# Fitting a nanobody to a helical patch on a MarR regulator

A single tyrosine provides the only aromatic ring in this site on a MarR family transcriptional regulator from Xanthomonadaceae. It lies beside a helical patch of valine, leucine and alanine, with an arginine and two acidic residues nearby. The binder was a 118-residue nanobody, and each variant was built on the current lead and compared with it. Every structure and binding effect described here is a computed prediction, not a measurement.

Target sequence: MAFKRHPSELAKFIQNAKGENCVRARLWYAMRVLRSFTVSDLLAVAEIENRRTTSSFLNTLARAGFLVARRGNRGRREETSFRLARNSGPQCPAVLRNGAAVWDFNTNTEHPVK

Starting nanobody: QVQLQESGGGLVQAGGSLRLSCAASAALSPNDDVGWYRQAPGKERAAAAAAFSPRRTYAADSVKGRFTISRDNAKNTVYLQMNSLKPEDTAVYYCAAGDPSEGEFEYWGQGTQVTVSS

Predicted complex (target, then binder):
Amino acid sequence: MAFKRHPSELAKFIQNAKGENCVRARLWYAMRVLRSFTVSDLLAVAEIENRRTTSSFLNTLARAGFLVARRGNRGRREETSFRLARNSGPQCPAVLRNGAAVWDFNTNTEHPVK
Amino acid sequence: QVQLQESGGGLVQAGGSLRLSCAASAALSPNDDVGWYRQAPGKERAAAAAAFSPRRTYAADSVKGRFTISRDNAKNTVYLQMNSLKPEDTAVYYCAAGDPSEGEFEYWGQGTQVTVSS
């Protein structure tokens, strides 16, 4: 399904890719290398401090089908683990429409957040 | 084109130690990342430990505190020190390396068998 953009959305899309590509690109690379990981793993590997936004990004990717989440055992204080399910290529996915969709730059496809 | 070759595998008793070596046929870039992956019988290959340039390391939860990755750039060699080995660590261990800009590890070794007896 081809992504069609309103002119103002294209400008915002490019700006978000430039601004977020440094952080989220490091996260995506780590995900592709590790293939199975927790938020803590990614924070350490990608040198990122913001746990909340990282967790939100992973959950968004999981709801869009890029990751499979597996709950940790709360009684053992285990974090949720994630496995890379859609590994279409090296370009980091972008979150669109305030979390309603994820754009896959490797295939130029849009994936709804469910 | 870089070729990687693992060595140092073998049979060891539970609780023992091994050190795996991974020799690169040409100099790896200081910016290359390196990793050790393992594949146990009937399972998918998974990352055991990795070193991300310049100084970050990763170890899977199952091996944290027991496995340590290191590299000697002068010798073009990557190491995996494995301590307190368990039968669950039995697997073929693969060395891998690559430039982060490629988005994946480009070079892979042929693997070395590690067997931990109880």

Numbering runs sequentially along each chain rather than following an antibody scheme.

At the start, the binder's CDR2 covered the hydrophobic patch: F52 lay against target Y29, V33 and V45, Y58 met L34, D41 and V45, and R56 formed a salt bridge with E47. CDR3 reached target Y29, R32 and V33. From the framework, Y37 hydrogen-bonded to the target's V33 backbone, and K64 paired with target D41, which also had the binder's like-charged D61 close by.

## 1. F105V

The predicted effect of F105V, in CDR3, was negative. The phenylalanine had rested on target V33, and with valine the complex could not be modelled reliably. Valine is still hydrophobic but probably too short to fill that space.

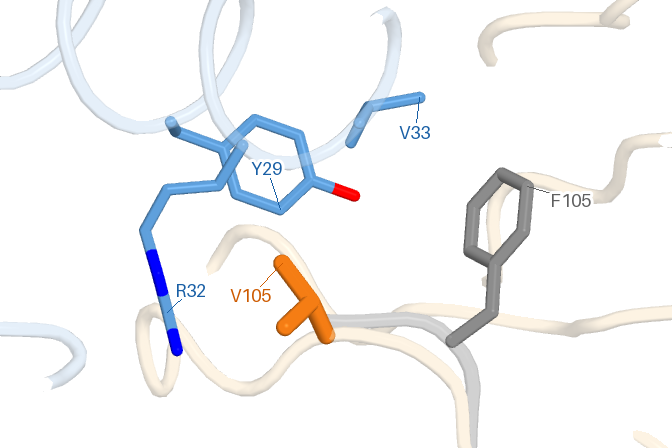
F105V near target Y29, R32 and V33, with the old side chain gray, the new one orange and target residues blue. Dashes in these pictures mark polar contacts in a single prediction; the text follows the consensus of the predictions, so the two can differ.

## 2. P100V

P100V gave a far poorer predicted binder. This CDR3 proline had lain against target Y29, and no dependable binding geometry emerged without it. Proline also restricts the backbone, so the swap may have loosened the loop.

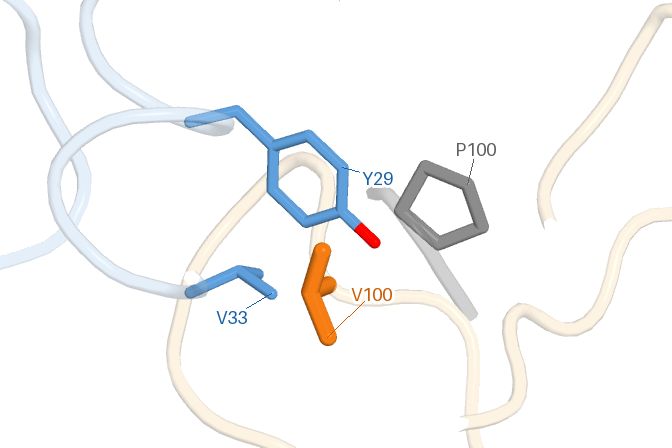
P100V, overlaid on the earlier pose, beside target Y29 and V33.

## 3. Y58F, G103L and F105Y

Together, Y58F, G103L and F105Y had a strongly negative predicted effect. Binder Y58 had covered target L34 and V45, G103 had made a backbone hydrogen bond to R32, and F105 had met V33. The new placement was uncertain. Leucine may crowd a turn suited to glycine, but no swap could be singled out.

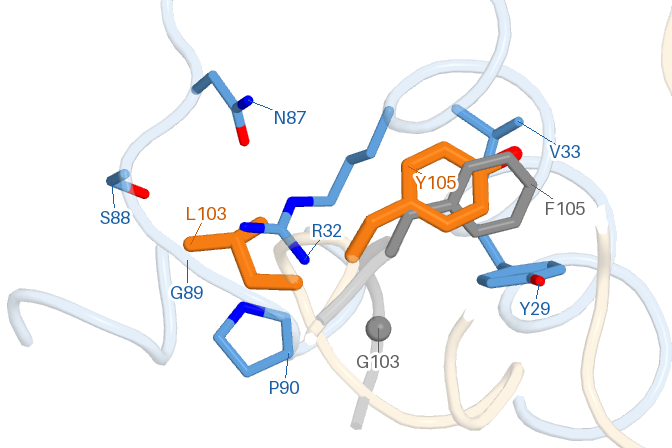
G103L and F105Y on the earlier pose, near target R32, V33 and P90.

## 4. D33G, Y58F and P100F

The variant carrying D33G, Y58F and P100F was a much poorer predicted binder. Both D33, in CDR1, and P100 had contacted target Y29, the aspartate through a hydrogen bond. Two of the tyrosine's partners thus changed as Y58 lost its hydroxyl, and the model found no convincing fit.

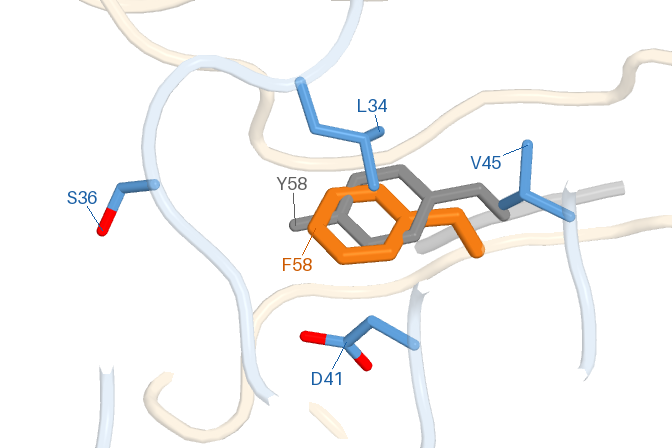
Y58F among target L34, S36, D41 and V45.

## 5. D33N, R56L and Y58H

With D33N, R56L and Y58H, the predicted effect was sharply negative. Leucine could not keep R56's salt bridge to target E47, histidine offered L34 and V45 a more polar ring, and asparagine removed a charge beside Y29. Lacking a reliable structure, these remained only possible causes.

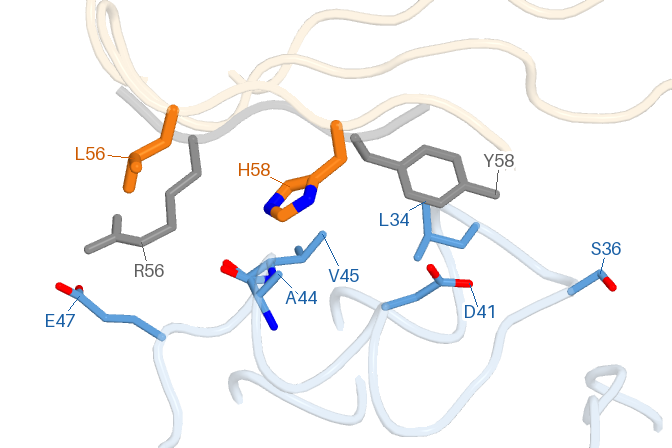
Y58H and R56L, superimposed on the earlier pose, near target L34, D41, V45 and E47.

## 6. S101K

S101K made a better predicted binder and became the current lead. Neither serine nor lysine at this CDR3 position held a consistent contact with the target, so the contacts did not explain the gain.

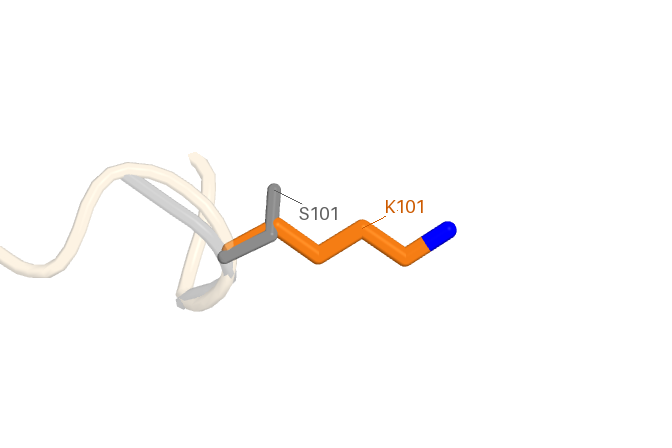
S101K, with no target residue close enough to be drawn.

## 7. D33S, F52L and E104L

Combining D33S, F52L and E104L had a large negative predicted effect. The swaps shortened a hydrogen-bond partner of target Y29, removed the ring spanning Y29, V33 and V45, and took away the acid paired with R32. Any could have contributed, and the binder's position was left unresolved.

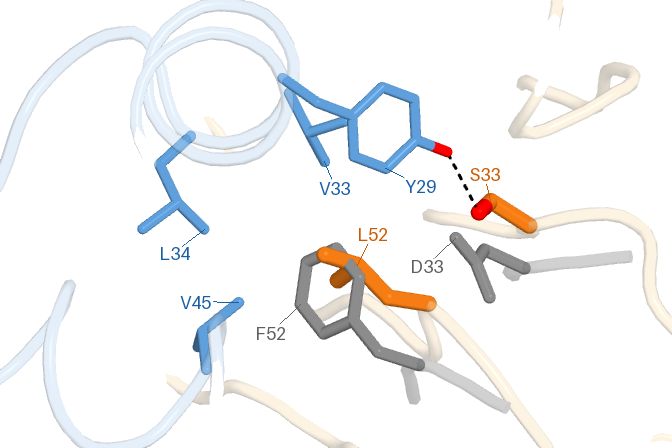
F52L and D33S near target Y29, V33, L34 and V45.

## 8. F52R, G103N and F105S

F52R, G103N and F105S yielded a far poorer predicted binder. Both phenylalanines around target V33 became polar, and the glycine bonded to R32 gained a side chain. No trustworthy complex resulted, plausibly because arginine and serine make poor cover for a hydrophobic surface.

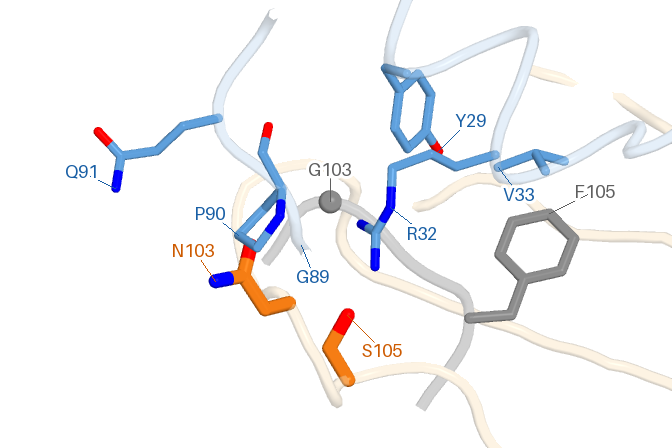
G103N and F105S, laid on the earlier pose, near target Y29, R32, V33 and P90.

## 9. R56N, P100I and E104M

The predicted effect of R56N, P100I and E104M was strongly negative. In the current lead, R56 hydrogen-bonded to the target's V45 backbone and lay along E47, P100 met Y29, and E104 paired with R32. The variant could not be placed with confidence. Losing the proline had been costly before, though here its share was unknown.

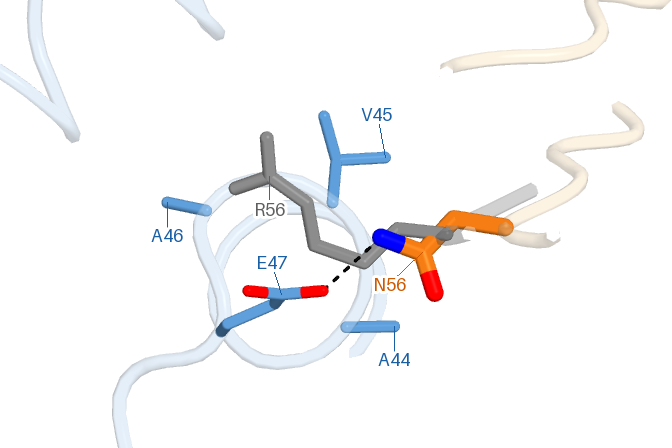
R56N beside target A44, V45, A46 and E47.

## 10. R56Q, E102F and F105L

A much poorer predicted binder came from R56Q, E102F and F105L. Binder E102 had only grazed target R32 and P90, whereas R56 engaged V45 and E47 and F105 covered V33. Shortening the latter two may have mattered, but the model was too uncertain to say.

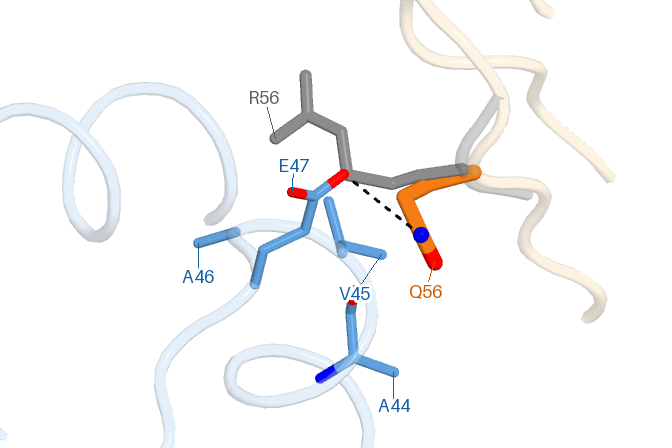
R56Q beside target A44, V45, A46 and E47.

## 11. P100F

On its own, P100F had a strongly negative predicted effect. The proline's contact with target Y29 gave way to no dependable arrangement. Since both valine and phenylalanine had now fared badly, the position probably needed proline's shape or rigidity more than hydrophobic bulk.

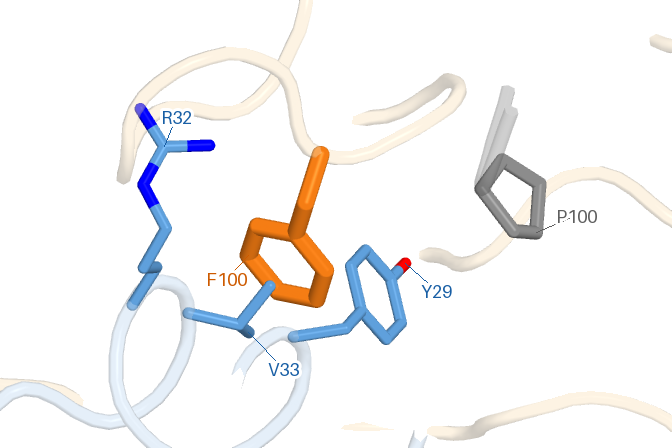
P100F, overlaid on the earlier pose, near target Y29, R32 and V33.

## 12. N31S, D33G and Y58F

For N31S, D33G and Y58F, the predicted effect was positive, and this variant became the current lead. Binder position 31 stayed clear of the target, G33 gave up the hydrogen bond to Y29, and F58 kept the contacts with L34, D41 and V45.

The binder appeared to shift toward its framework. Its Y37 settled against target V33, E44 formed a salt bridge with R35, and A47 made a backbone hydrogen bond with L34. Meanwhile binder F52 and P100 left Y29, and G103 lost its bond to R32. No single swap could be credited, but D33G and Y58F were evidently tolerable, which pointed to P100F as the likely problem in variant 4.

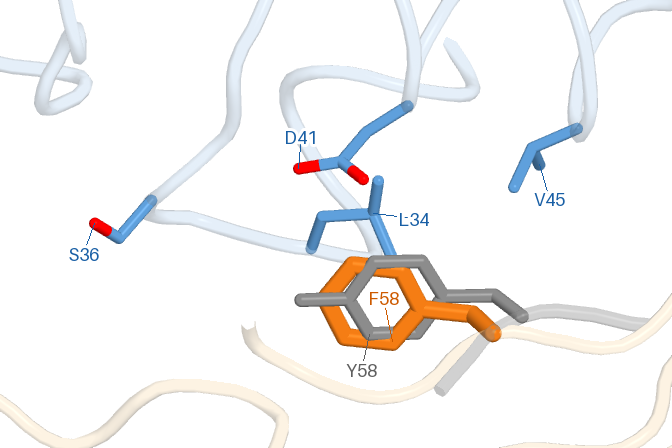
Y58F among target L34, S36, D41 and V45.

## 13. E102D

E102D produced a far poorer predicted binder. In the current lead, the binder's E102 lay against target Y29 and P90 and made a backbone hydrogen bond to R32. Aspartate kept only that bond, and binder E104 also lost contact with R32. With the charge unchanged, the cost may have come from holding a carboxylate closer to the loop on a shorter side chain.

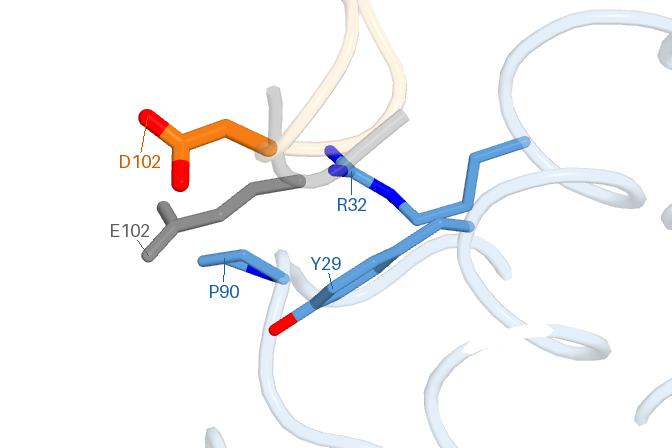
E102D near target Y29, R32 and P90.

## 14. T57I, A59Y and E102L

The variant with T57I, A59Y and E102L was a better predicted binder and took over as the current lead. In CDR2, I57 now brushed target A44 and V45, while Y59, like the alanine, only skimmed D41. L102 kept the backbone bond to R32 but lost the Y29 and P90 contacts, so those were not indispensable.

Binder F52 regained target Y29 and added A30, and R56 hydrogen-bonded to Y29, while the framework contacts gained in variant 12 disappeared. Closer seating of CDR2 may explain the improvement, though the swaps were not separated.

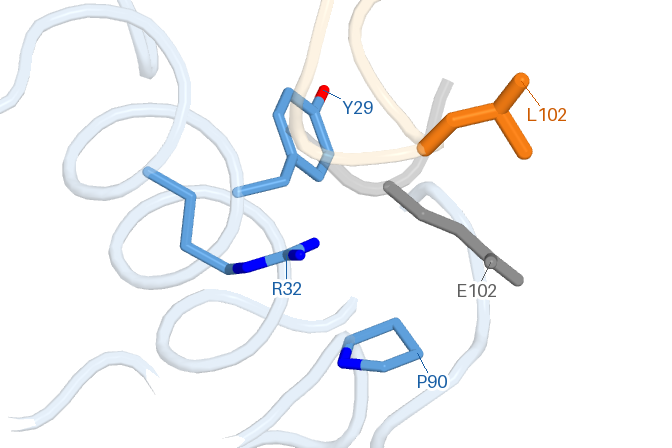
E102L near target Y29, R32 and P90.

## 15. F52I, F58D and P100F

F52I, F58D and P100F were strongly negative in their predicted effect. Binder F52 had spanned target Y29, A30, V33, L34 and V45, F58 had met L34 and D41, and P100 was back against Y29. No credible fit was found. An aspartate near target D41 would be expected to repel it, but P100F alone might have sufficed.

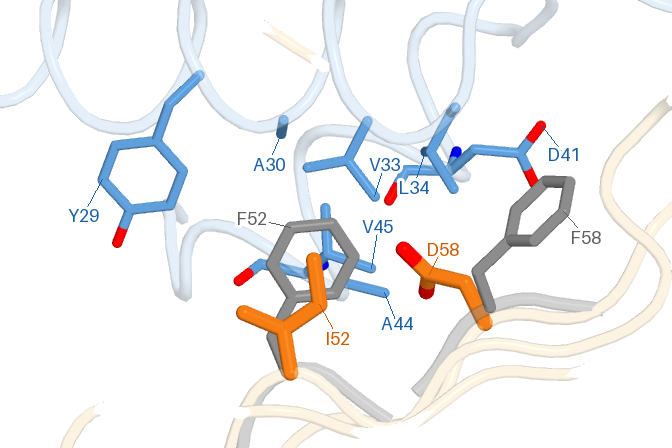
F52I and F58D, placed on the earlier pose, near target Y29, V33, L34, D41 and V45.

## 16. F52Y, P100F and K101L

Introducing F52Y, P100F and K101L gave a much poorer predicted binder. All three original residues contacted target Y29 in the current lead, and the variant had no well-defined position. With P100F present, this said little about the added hydroxyl or the leucine.

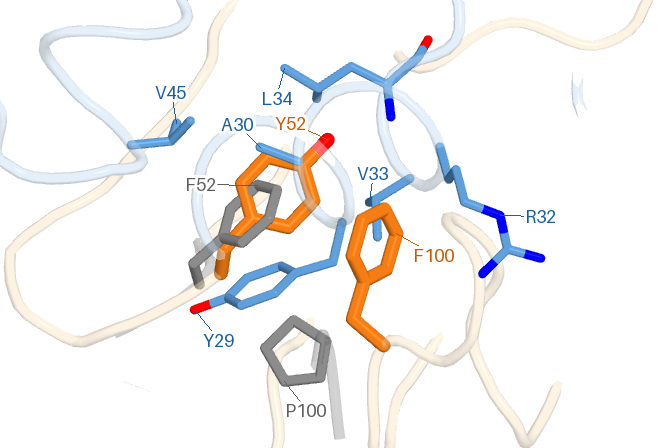
F52Y and P100F on the earlier pose, near target Y29, R32, V33 and V45.

## 17. F52D

The single swap F52D had a large negative predicted effect. It replaced the ring at the center of the hydrophobic patch with a small charged group, and the complex was no longer modelled with confidence. Burying a carboxylate against target V33, L34 and V45 would likely cost hydration while giving little packing in return.

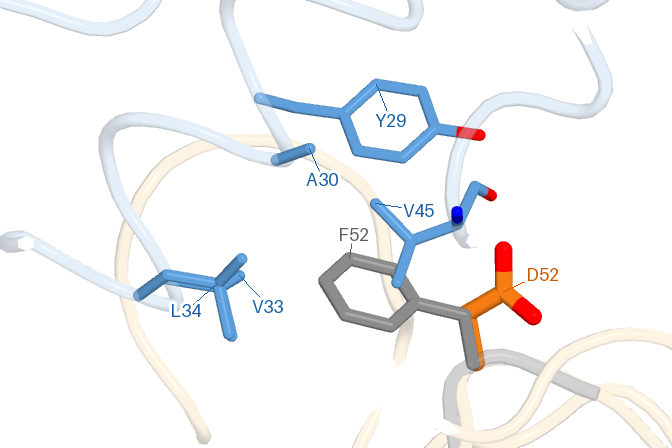
F52D, superimposed on the earlier pose, among target Y29, A30, V33, L34 and V45.

## 18. R55I, F58M and K101R

R55I, F58M and K101R made a poorer predicted binder. In CDR2, I55 was only marginally in contact with target E47, as the arginine had been, and also grazed A44. M58 kept L34 and D41 and reached V45, while R101 stayed on Y29. However, binder F52 lost L34 and K64 lost its salt bridge to D41, perhaps because flexible methionine supported this region less well than a ring.

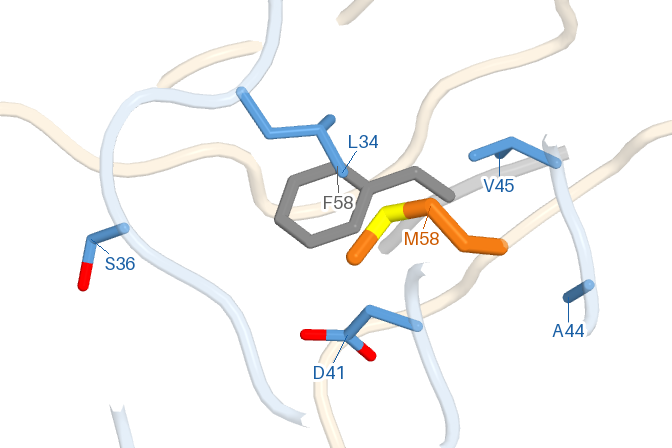
F58M among target L34, S36, D41, A44 and V45.

## 19. R56N, I57T and F58Y

The predicted effect of R56N, I57T and F58Y was strongly negative. N56 held on to target V45 but reached neither Y29 nor E47, T57 fell out of contact, and Y58 met L34, D41 and V45. Binder F52 lost Y29 and A30, and K64 lost D41. Renewed contacts from binder A47 to L34 and from E104 to R32 apparently did not compensate.

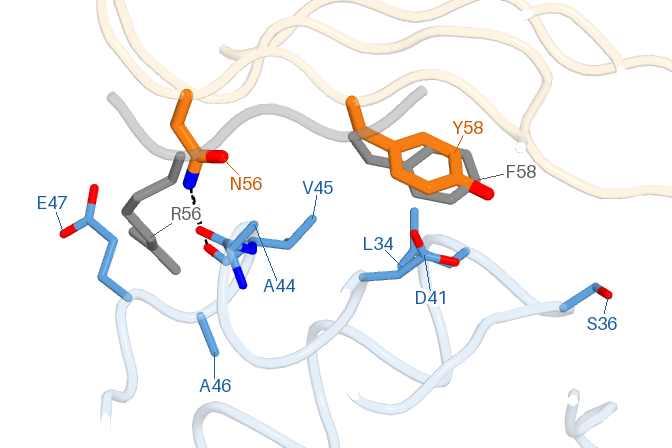
R56N and F58Y near target L34, D41, V45 and E47.

## What this target wants from a binder

The best design was variant 14, carrying N31S, D33G, T57I, Y58F, A59Y, S101K and E102L. It was a far better predicted binder than the start, with a confidently modelled interface.

Final nanobody: QVQLQESGGGLVQAGGSLRLSCAASAALSPSDGVGWYRQAPGKERAAAAAAFSPRRIFYADSVKGRFTISRDNAKNTVYLQMNSLKPEDTAVYYCAAGDPKLGEFEYWGQGTQVTVSS

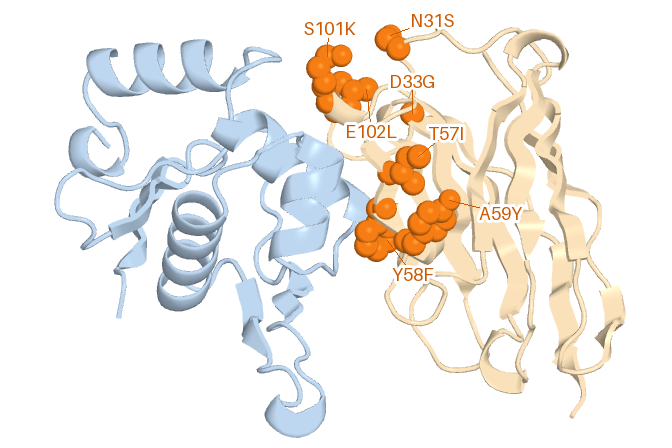
The final complex, with the target pale blue, the binder pale orange and side chains that differ from the start as orange spheres.

The predictions favor hydrophobic rings over the target's helical patch: binder F52 across Y29, A30, V33, L34 and V45, F105 on V33, and F58 against L34 and D41. They also favor proline at binder position 100, beside target Y29, and lysine over serine at 101.

Polar contacts surrounded this core. Binder R56 linked target Y29 to the V45 backbone and lay along E47, K64 paired with D41, and Y37, L102 and G103 made hydrogen bonds along the R32–V33 stretch. The long arginine at 56 and the glycine at 103 look worth keeping, although they, like F58, were only changed in combination.

The clearest things to avoid, judging by the predicted effects of single swaps, are aspartate at binder position 52 or 102, valine or phenylalanine in place of P100, and shrinking F105 to valine.